# A helical minibinder against a Methanobacteriaceae PIN domain

The target is a PIN domain-containing protein from the Methanobacteriaceae, possibly a single domain of a longer chain. Its binding site is built mostly from helices and loops, with a hydrophobic patch bordered by polar and charged side chains.

Target sequence: MIFIDSSFLISLLTENEKRNQHSVELSKNITEHRVINNLVLSETLNGIRRYNKRVDLNTIYELITQIFDIDYLGQEDYSEAVNRYNYYNGAINYSDCLILKNMEDRNINKILSYDTDFDKVKGIRRVY

Starting binder, 79 residues: SILKRKLAKMQRFLAKLQRQLKRAQRQLKEAEDSGSDSKAMRNKKSDLRQLIQDYQTYIFLAKMNIAELKRQVAEEDAQ

A model of the two together, with the target as the first chain:
């Protein structure tokens, strides 16, 4: 399994994003089950809307929900992620700490991301 | 089966994407054929070109997912 963050998805789904071509080419080589969470979904929809006001968000939502496995995080995930947030002392934002918790629960160690903050995390391999 | 229903749903979604692409392409051609060079028309053409590229990517991703679902259905039927 591989986890995917919003930086990669926004680039993949938005032609005029500077890394669009790179993300499209990279996606051709991903054969693993693709996992995101509800926060990544929200950030991605907001990000796409900022780039293209003509896009039908219902179409994007349908595409994402059919292609990706989506984890909907609960209260306990948010509570436990606070400890990770304190551990990194703000070097990794809270939503990314939720991603780290989500990846640990799934036993996932690879993330498709353009966010170099994940390079600060031991045991995580960032694919870009 | 659940996989066969997912495959059929994704195939219908691909057809929807293809219709949306064709509509956007027709709108761009109509805008190009209008002969207008107004700022509003230039913005419309630019937006439509971007939308066409976005739908082409969405169709690519949908086709990849359909290929994977077809493989899974074939494995299910072989059991």
């Amino acid at each position: 399994m591989i986890f995917i963050d919003s930086s990669f998805l926004i680039s993949l789904l938005t032609e005029n994003e500077k890394r669009n071509q790179h993300s499209v080419e990279l996606s051709k080589n991903i054969t693993e089950h693709r996992v995101i969470n509800n926060l990544v979904l929200s950030e991605t929809l907001n990000g796409i809307r900022r780039y293209n006001k003509r896009v039908d968000l219902n179409t994007i939502y349908e595409l994402i929900t059919q292609i990706f496995d989506i984890d909907y995080l609960g209260q306990e995930d948010y509570s436990e992620a606070v400890n990770r947030y304190n551990y990194y002392n703000g070097a990794i934002n809270y939503s990314d700490c939720l991603i780290l918790k989500n990846m640990e629960d799934r036993n996932i160690n690879k993330i498709l991301s353009y966010d170099t903050d994940f390079d600060k995390v031991k045991g995580i391999r960032r694919v870009y | 089966s659940i996989l066969k229903r997912k495959l059929a749903k994704m195939q219908r979604f691909l057809a929807k994407l293809q219709r949306q692409l064709k509509r956007a392409q027709r709108q761009l051609k109509e805008a190009e054929d209008s002969g207008s060079d107004s700022k509003a028309m230039r913005n419309k053409k630019s937006d439509l070109r971007q939308l066409i590229q976005d739908y082409q990517t969405y169709i690519f991703l949908a086709k990849m997912n359909i290929a994977e679902l077809k493989r899974q259905v074939a494995e299910e039927d072989a059991q």

All structures and effects on binding here are computed, and however plausible, none has been measured.

The binder starts out using two helices. From the first, Phe13 rests on the target's Thr59, Glu62 and Leu63. From the second, Tyr58 and Leu61 cover the target's patch of Leu12, Leu13, Val55, Ile60 and Leu63. Substitutions always refer to the binder, and each mutant is made from and compared with the running best, initially the starting design.

## The hydrophobic patch and its neighbours

Tyr58His + Ala62Thr is predicted to weaken binding greatly. In the second helix, Tyr58 covers much of the patch and hydrogen-bonds to the backbone of the target's Leu13, while Ala62 only grazes the target's Ile67. The mutant cannot be placed on the target with confidence. A smaller, more polar histidine may suit the patch poorly, but threonine could also contribute.

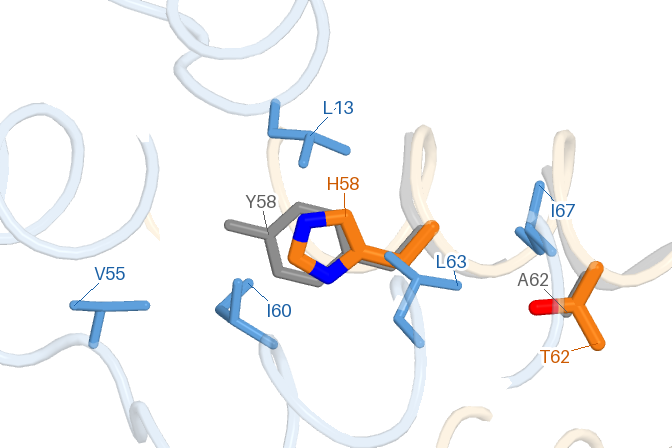
Tyr58His + Ala62Thr near the target's Leu13, Val55, Ile60, Leu63 and Ile67, with old side chains gray, new ones orange and target residues blue. Here and below, any dashes link polar atoms that lie close in one sampled model; the text counts only contacts that most of the models share.

Lys9Arg + Phe13Tyr also has a far lower predicted affinity. Arg9 loses most of the lysine's contact with the target's Gln66. Tyr13 keeps the phenylalanine's packing and adds a hydrogen bond to the backbone of the target's Thr59. These contacts do not explain so large a drop.

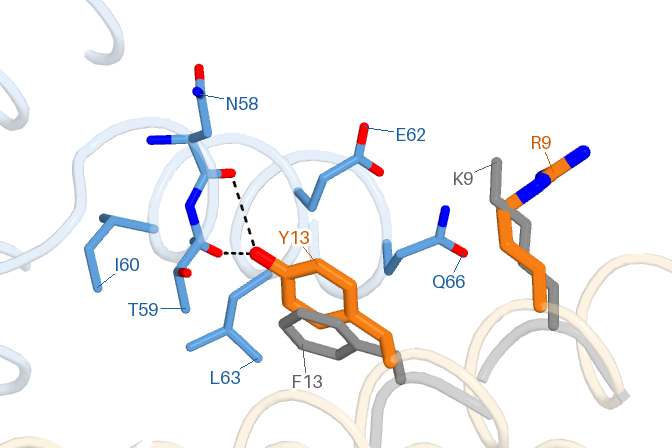
Lys9Arg + Phe13Tyr beside the target's Thr59, Glu62, Leu63 and Gln66.

Tyr58Ile + Phe60Gly is predicted to bind more weakly. Ile58 reaches only the target's Thr59 and Ile60, and Gly60 gives up the phenylalanine's contact with the target's Lys28. The binder shifts: its Phe13 gains the target's Gln66, but its Gln50 loses hydrogen bonds to the target's Asn16 and Tyr51. A short, branched side chain probably cannot span the patch as a ring does.

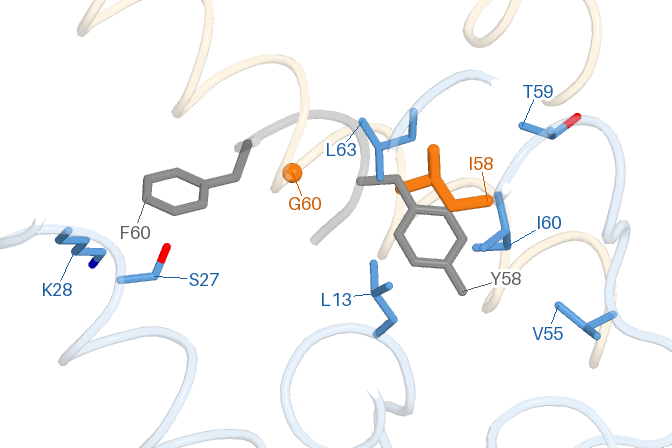
Tyr58Ile + Phe60Gly with the target's Leu13, Lys28, Thr59, Ile60 and Leu63.

Tyr55Leu + Tyr58Phe is expected to hurt. Leu55 loses the tyrosine's light touch on the target's Asp56 and Thr59. Phe58 still covers the patch but has no hydroxyl to bond with the target's Leu13 backbone. The binder's Phe13 and Gln50 also let go of the target's Thr59 and Asn16, respectively. Either substitution could be responsible.

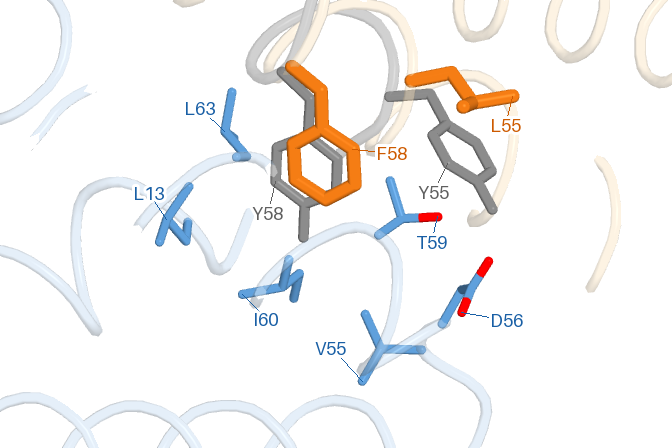
Tyr55Leu + Tyr58Phe near the target's Leu13, Asp56, Thr59, Ile60 and Leu63.

With Phe13Asn + Leu61Asn, predicted affinity falls sharply. Both asparagines merely skim the surface that the larger residues cover, including the target's Leu12 and Leu63, and the binder's Tyr58 loses its hydrogen bond. New contacts from the binder's Met10 and Leu17 do not compensate. Small amides are likely poor partners for these leucines, since they bury little nonpolar surface and cost energy to strip of water.

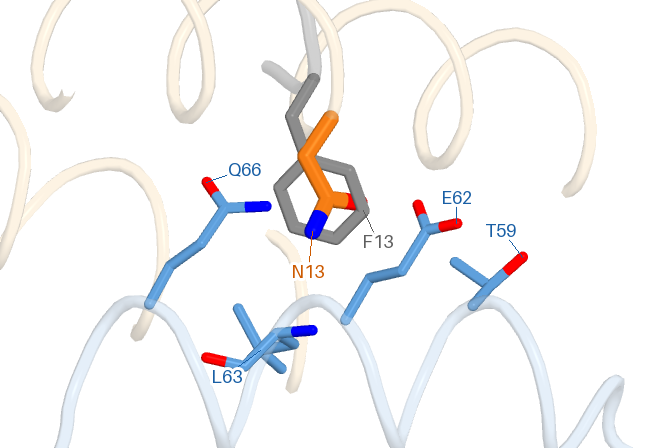
Phe13Asn facing the target's Thr59, Glu62, Leu63 and Gln66.

## The flanks around target Gln66 and Lys28

Lys9His + Phe60Gly leaves predicted affinity about the same. His9 stays against the target's Gln66 and adds a hydrogen bond to its Glu62, while Gly60 again has no lasting contact. Unless the two effects cancel, the ring at binder position 60 is dispensable, which points to Tyr58Ile as the likelier cause of the earlier loss.

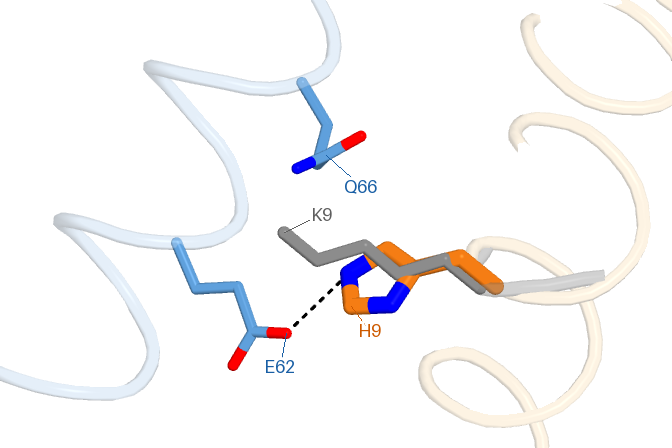
Lys9His beside the target's Glu62 and Gln66.

Phe60Met + Met64Lys is predicted to strengthen binding and becomes the running best. Met60 leaves the target's Lys28 and lightly touches its Val24 and Ser27. Lys64, replacing a methionine that hardly meets the target, lies against that Lys28 and hydrogen-bonds to the backbone of the target's Ile30. The new bond may outweigh repulsion from the target's nearby Arg34, though neither substitution is tested alone.

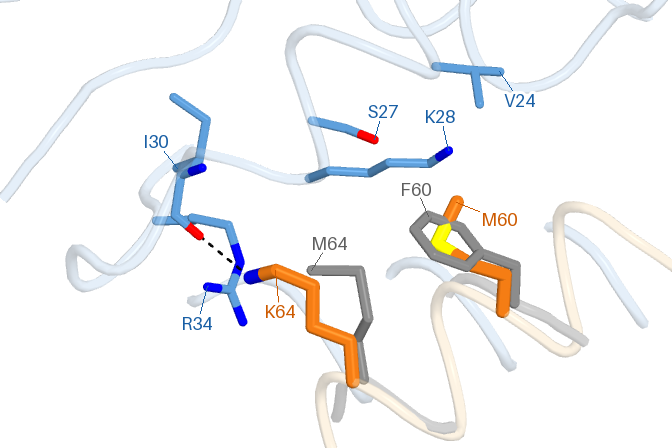
Phe60Met + Met64Lys among the target's Val24, Ser27, Lys28, Ile30 and Arg34.

Lys9Glu + Glu68Thr is predicted to weaken binding. In the running best, Glu68 on the second helix forms a salt bridge with the target's Arg34, which the short, neutral threonine cannot replace. Glu9 largely withdraws from the target's Gln66. The lost charge pair is a plausible cause, as is an added acid on this flank, near the target's Glu62.

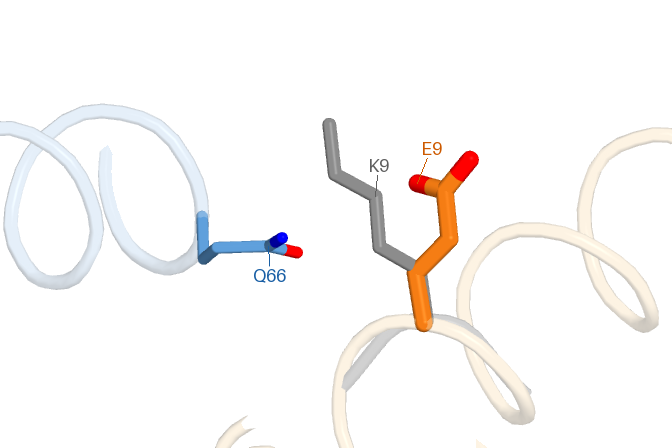
Lys9Glu next to the target's Gln66.

## The patch and its polar rim

Gln20Met + Leu61Phe is predicted to bind far more weakly. In the first helix, Met20 replaces a hydrogen bond to the target's Thr59 with nonpolar contact. Phe61 extends beyond the target's Leu12 to its Leu13 and Ile67, while the binder's Lys64 leaves the target's Lys28 and bonds to the Ser27 backbone. The bulkier ring may crowd the interface, although the lost Gln20 bond could also matter.

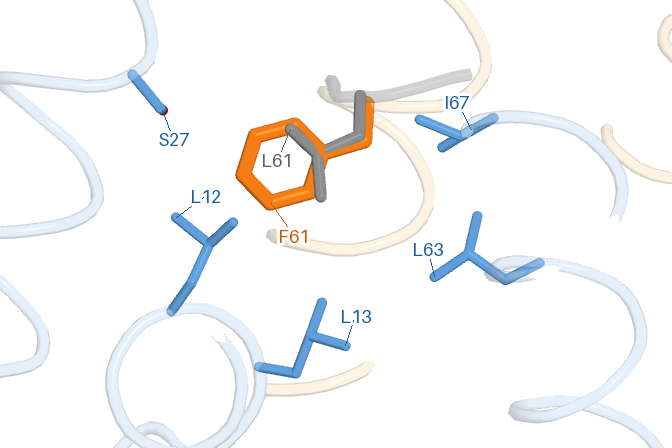
Leu61Phe against the target's Leu12, Leu13, Leu63 and Ile67.

Predicted affinity is lower for Lys9Tyr + Phe13Lys. Tyr9 keeps contact with the target's Gln66. Lys13 forms a salt bridge with the target's Glu62 but abandons its Thr59 and Leu63, and the binder's Lys16 loses its own bridge to that glutamate. The mutant seems to trade one charge pair for another while sacrificing the ring's packing.

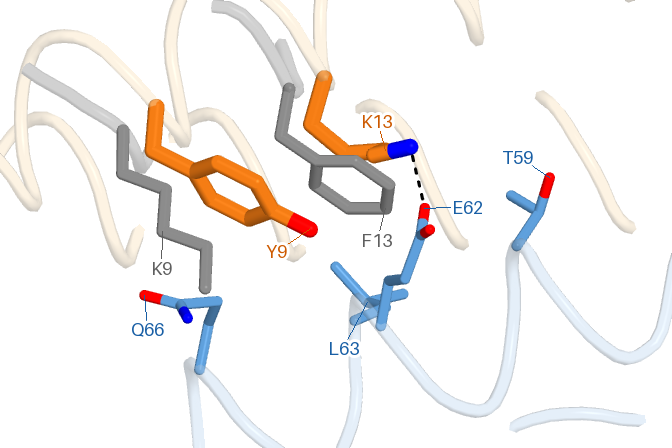
Lys9Tyr + Phe13Lys by the target's Thr59, Glu62, Leu63 and Gln66.

Tyr58Phe + Lys64Val is expected to hurt binding. Phe58 stays on the patch without its hydrogen bond. Val64 loses the lysine's contacts with the target's Lys28 and Ile30, so relieving the repulsion from the target's Arg34 is apparently not enough. Elsewhere, the binder's Tyr55 gains a bond to the target's Asp56, and its Gln20 loses the one to the target's Thr59.

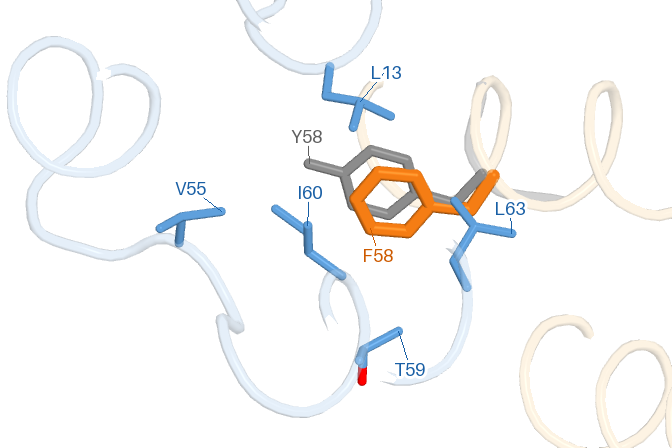
Tyr58Phe over the target's Leu13, Val55, Thr59, Ile60 and Leu63.

## The loops around target Glu15 and Asn52

Met10Ala + Asp54Glu is predicted to bind more tightly and takes over as the running best, keeping Met60 and Lys64. Like the aspartate, Glu54 hydrogen-bonds to the target's Asn52 and Glu15 backbone, but its longer chain also rests against that Glu15. Ala10 gives up most of the methionine's contact with the target's Gln66. The binder's Lys9 also leaves that glutamine, while its Leu61 gains the target's Leu63. Extra reach at position 54, less bulk at position 10, or both may seat the helices better.

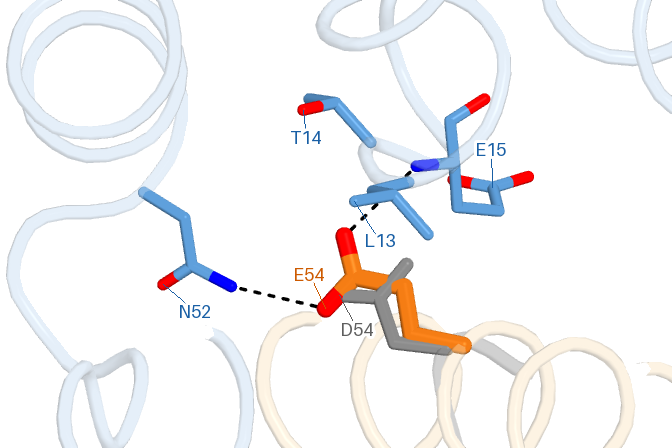
Asp54Glu beside the target's Leu13, Thr14, Glu15 and Asn52.

Glu54Ser + Glu68Asp is predicted to weaken binding. Ser54 makes neither of the glutamate's hydrogen bonds and only brushes the target's loops. Asp68 preserves the salt bridge with the target's Arg34, so the short serine is the likelier cause.

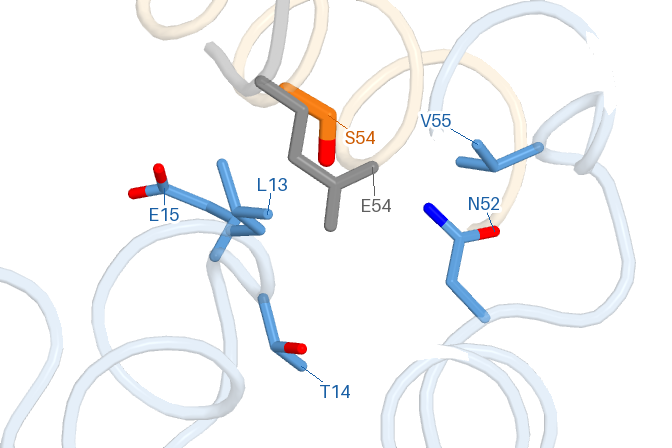
Glu54Ser near the target's Leu13, Glu15 and Asn52.

## Outlying binder positions and the ring at 58

Asp37Asn + Lys44Leu makes little difference to predicted affinity. Position 37, in the binder's loop, stays clear of the target with either residue. Leu44, in the second helix, adds only a glancing contact with the target's Arg54, probably too little to matter.

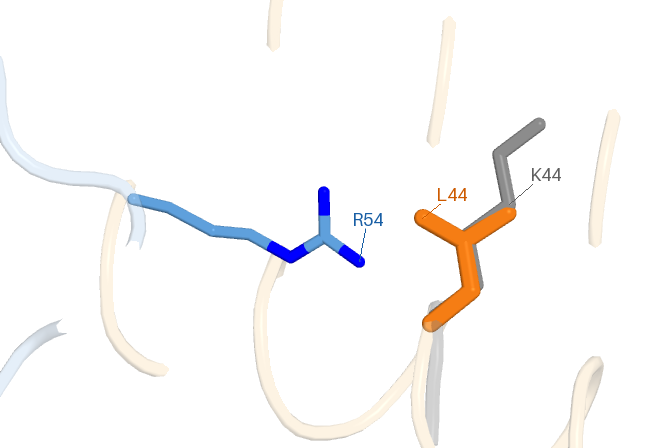
Lys44Leu near the target's Arg54.

Asn43Lys + Tyr58Phe is predicted to bind about as well as the running best. Neither residue at position 43, in the second helix, engages the target. Phe58 loses the hydrogen bond but keeps the tyrosine's packing on the target's Leu13, Ile60 and Leu63, suggesting that the ring matters more than the hydroxyl.

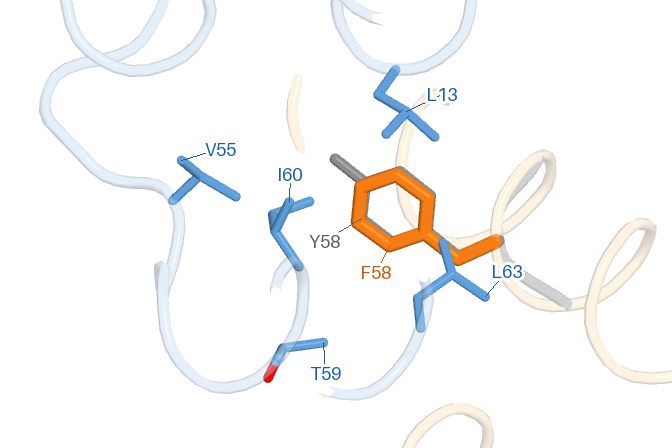
Tyr58Phe with the target's Leu13, Ile60 and Leu63.

For Ser36Asp + Tyr58Phe, predicted affinity is essentially unchanged. The added charge sits in the binder's loop and, like the serine, finds no partner. Phe58 covers the same target residues as the tyrosine.

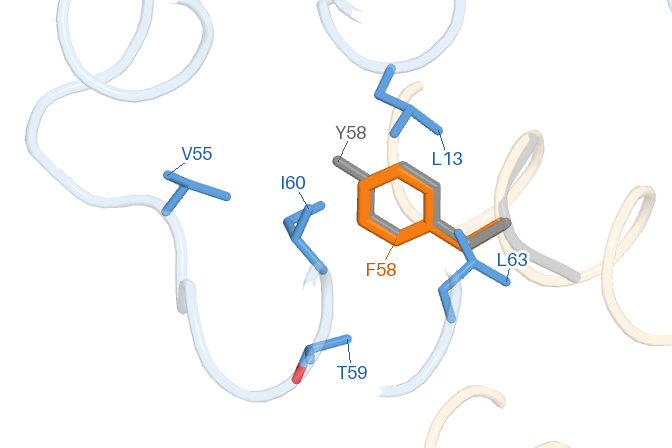
Tyr58Phe facing the target's Leu13, Ile60 and Leu63.

Lys22Ala + Tyr58Phe is expected neither to help nor to hurt. Position 22, in the first helix, is out of contact before and after. Phe58 adds the target's Val55 to its packing, with no evident net benefit.

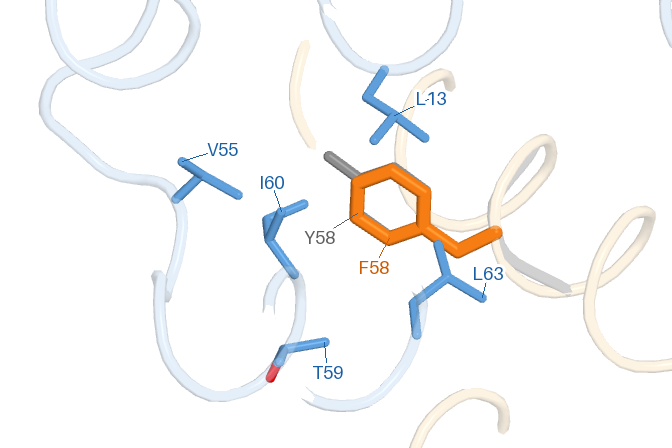
Tyr58Phe among the target's Leu13, Val55, Ile60 and Leu63.

Tyr58Phe + Arg71Lys likewise holds predicted affinity level. Phe58 again reaches the target's Val55, and the swap of basic residues late in the second helix involves no stable target contact.

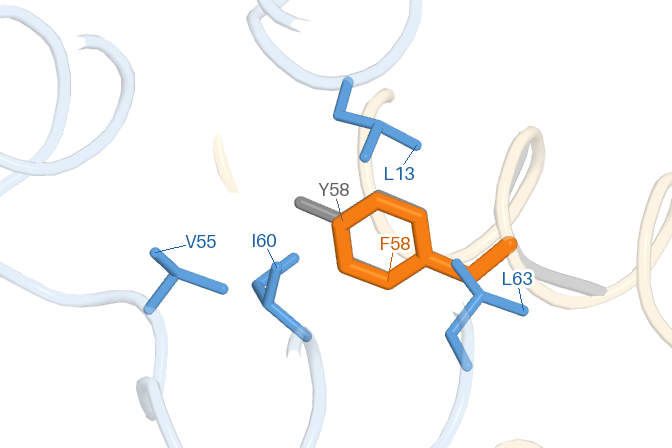
Tyr58Phe against the target's Leu13, Val55, Ile60 and Leu63.

Met41Ala + Tyr58Phe has no clear effect on predicted binding. Position 41, early in the second helix, stays off the target, and Phe58 retains the ring's packing. This repeated tolerance suggests that Tyr55Leu and Lys64Val drive the earlier losses in mutants containing Phe58, although those are built on different running bests.

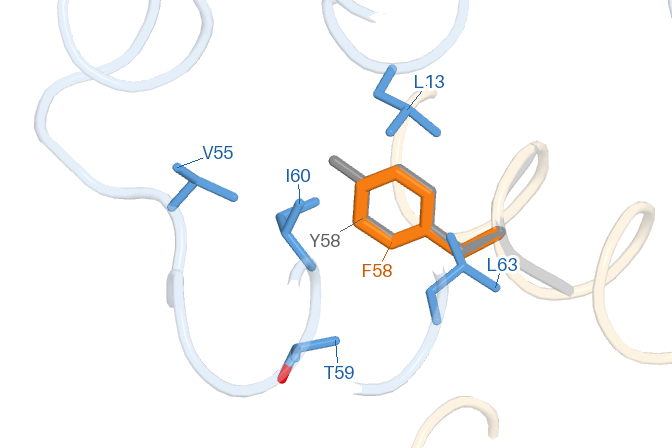
Tyr58Phe beside the target's Leu13, Ile60 and Leu63.

## The whole interface

The best design overall carries Met10Ala + Asp54Glu + Phe60Met + Met64Lys. It is predicted to bind far more tightly than the starting design, and its interface is modelled with confidence.

Final sequence: SILKRKLAKAQRFLAKLQRQLKRAQRQLKEAEDSGSDSKAMRNKKSDLRQLIQEYQTYIMLAKKNIAELKRQVAEEDAQ

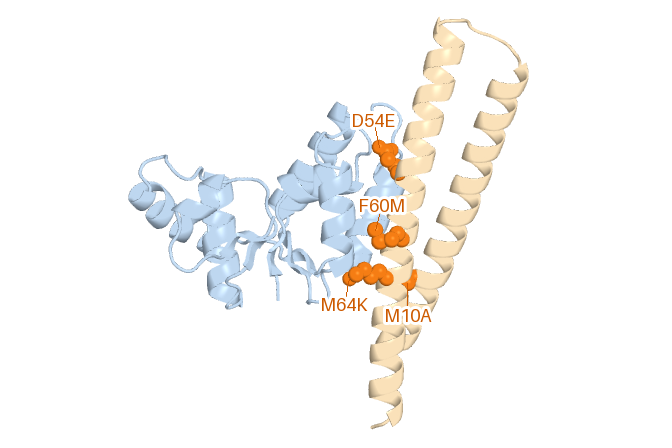
The final complex, with the target pale blue, the binder pale orange and side chains that differ from the start as orange spheres.

The predictions favor a nonpolar centre on the target's Leu12, Leu13, Ile60 and Leu63, supplied by the binder's Phe13, Leu61 and a tyrosine or phenylalanine at 58. Around it, they favor polar side chains long enough to reach their partners: binder Glu54 for the target's Asn52 and Glu15 backbone, Lys64 for its Ile30 backbone, and an acid at 68 for its Arg34. The binder's Lys16, Asp47 and Gln50 also pair with the target's Glu62, Arg54 and Asn16, respectively, but are never varied.

Because substitutions come in pairs, the cautions are inferences. On the binder, the predictions argue against replacing Phe13, even with tyrosine, against histidine or isoleucine at 58, against asparagine or phenylalanine at 61, and against trimming Tyr55 to leucine, Glu54 to serine or Lys64 to valine. Positions away from the target appear tolerant but offer no predicted gain.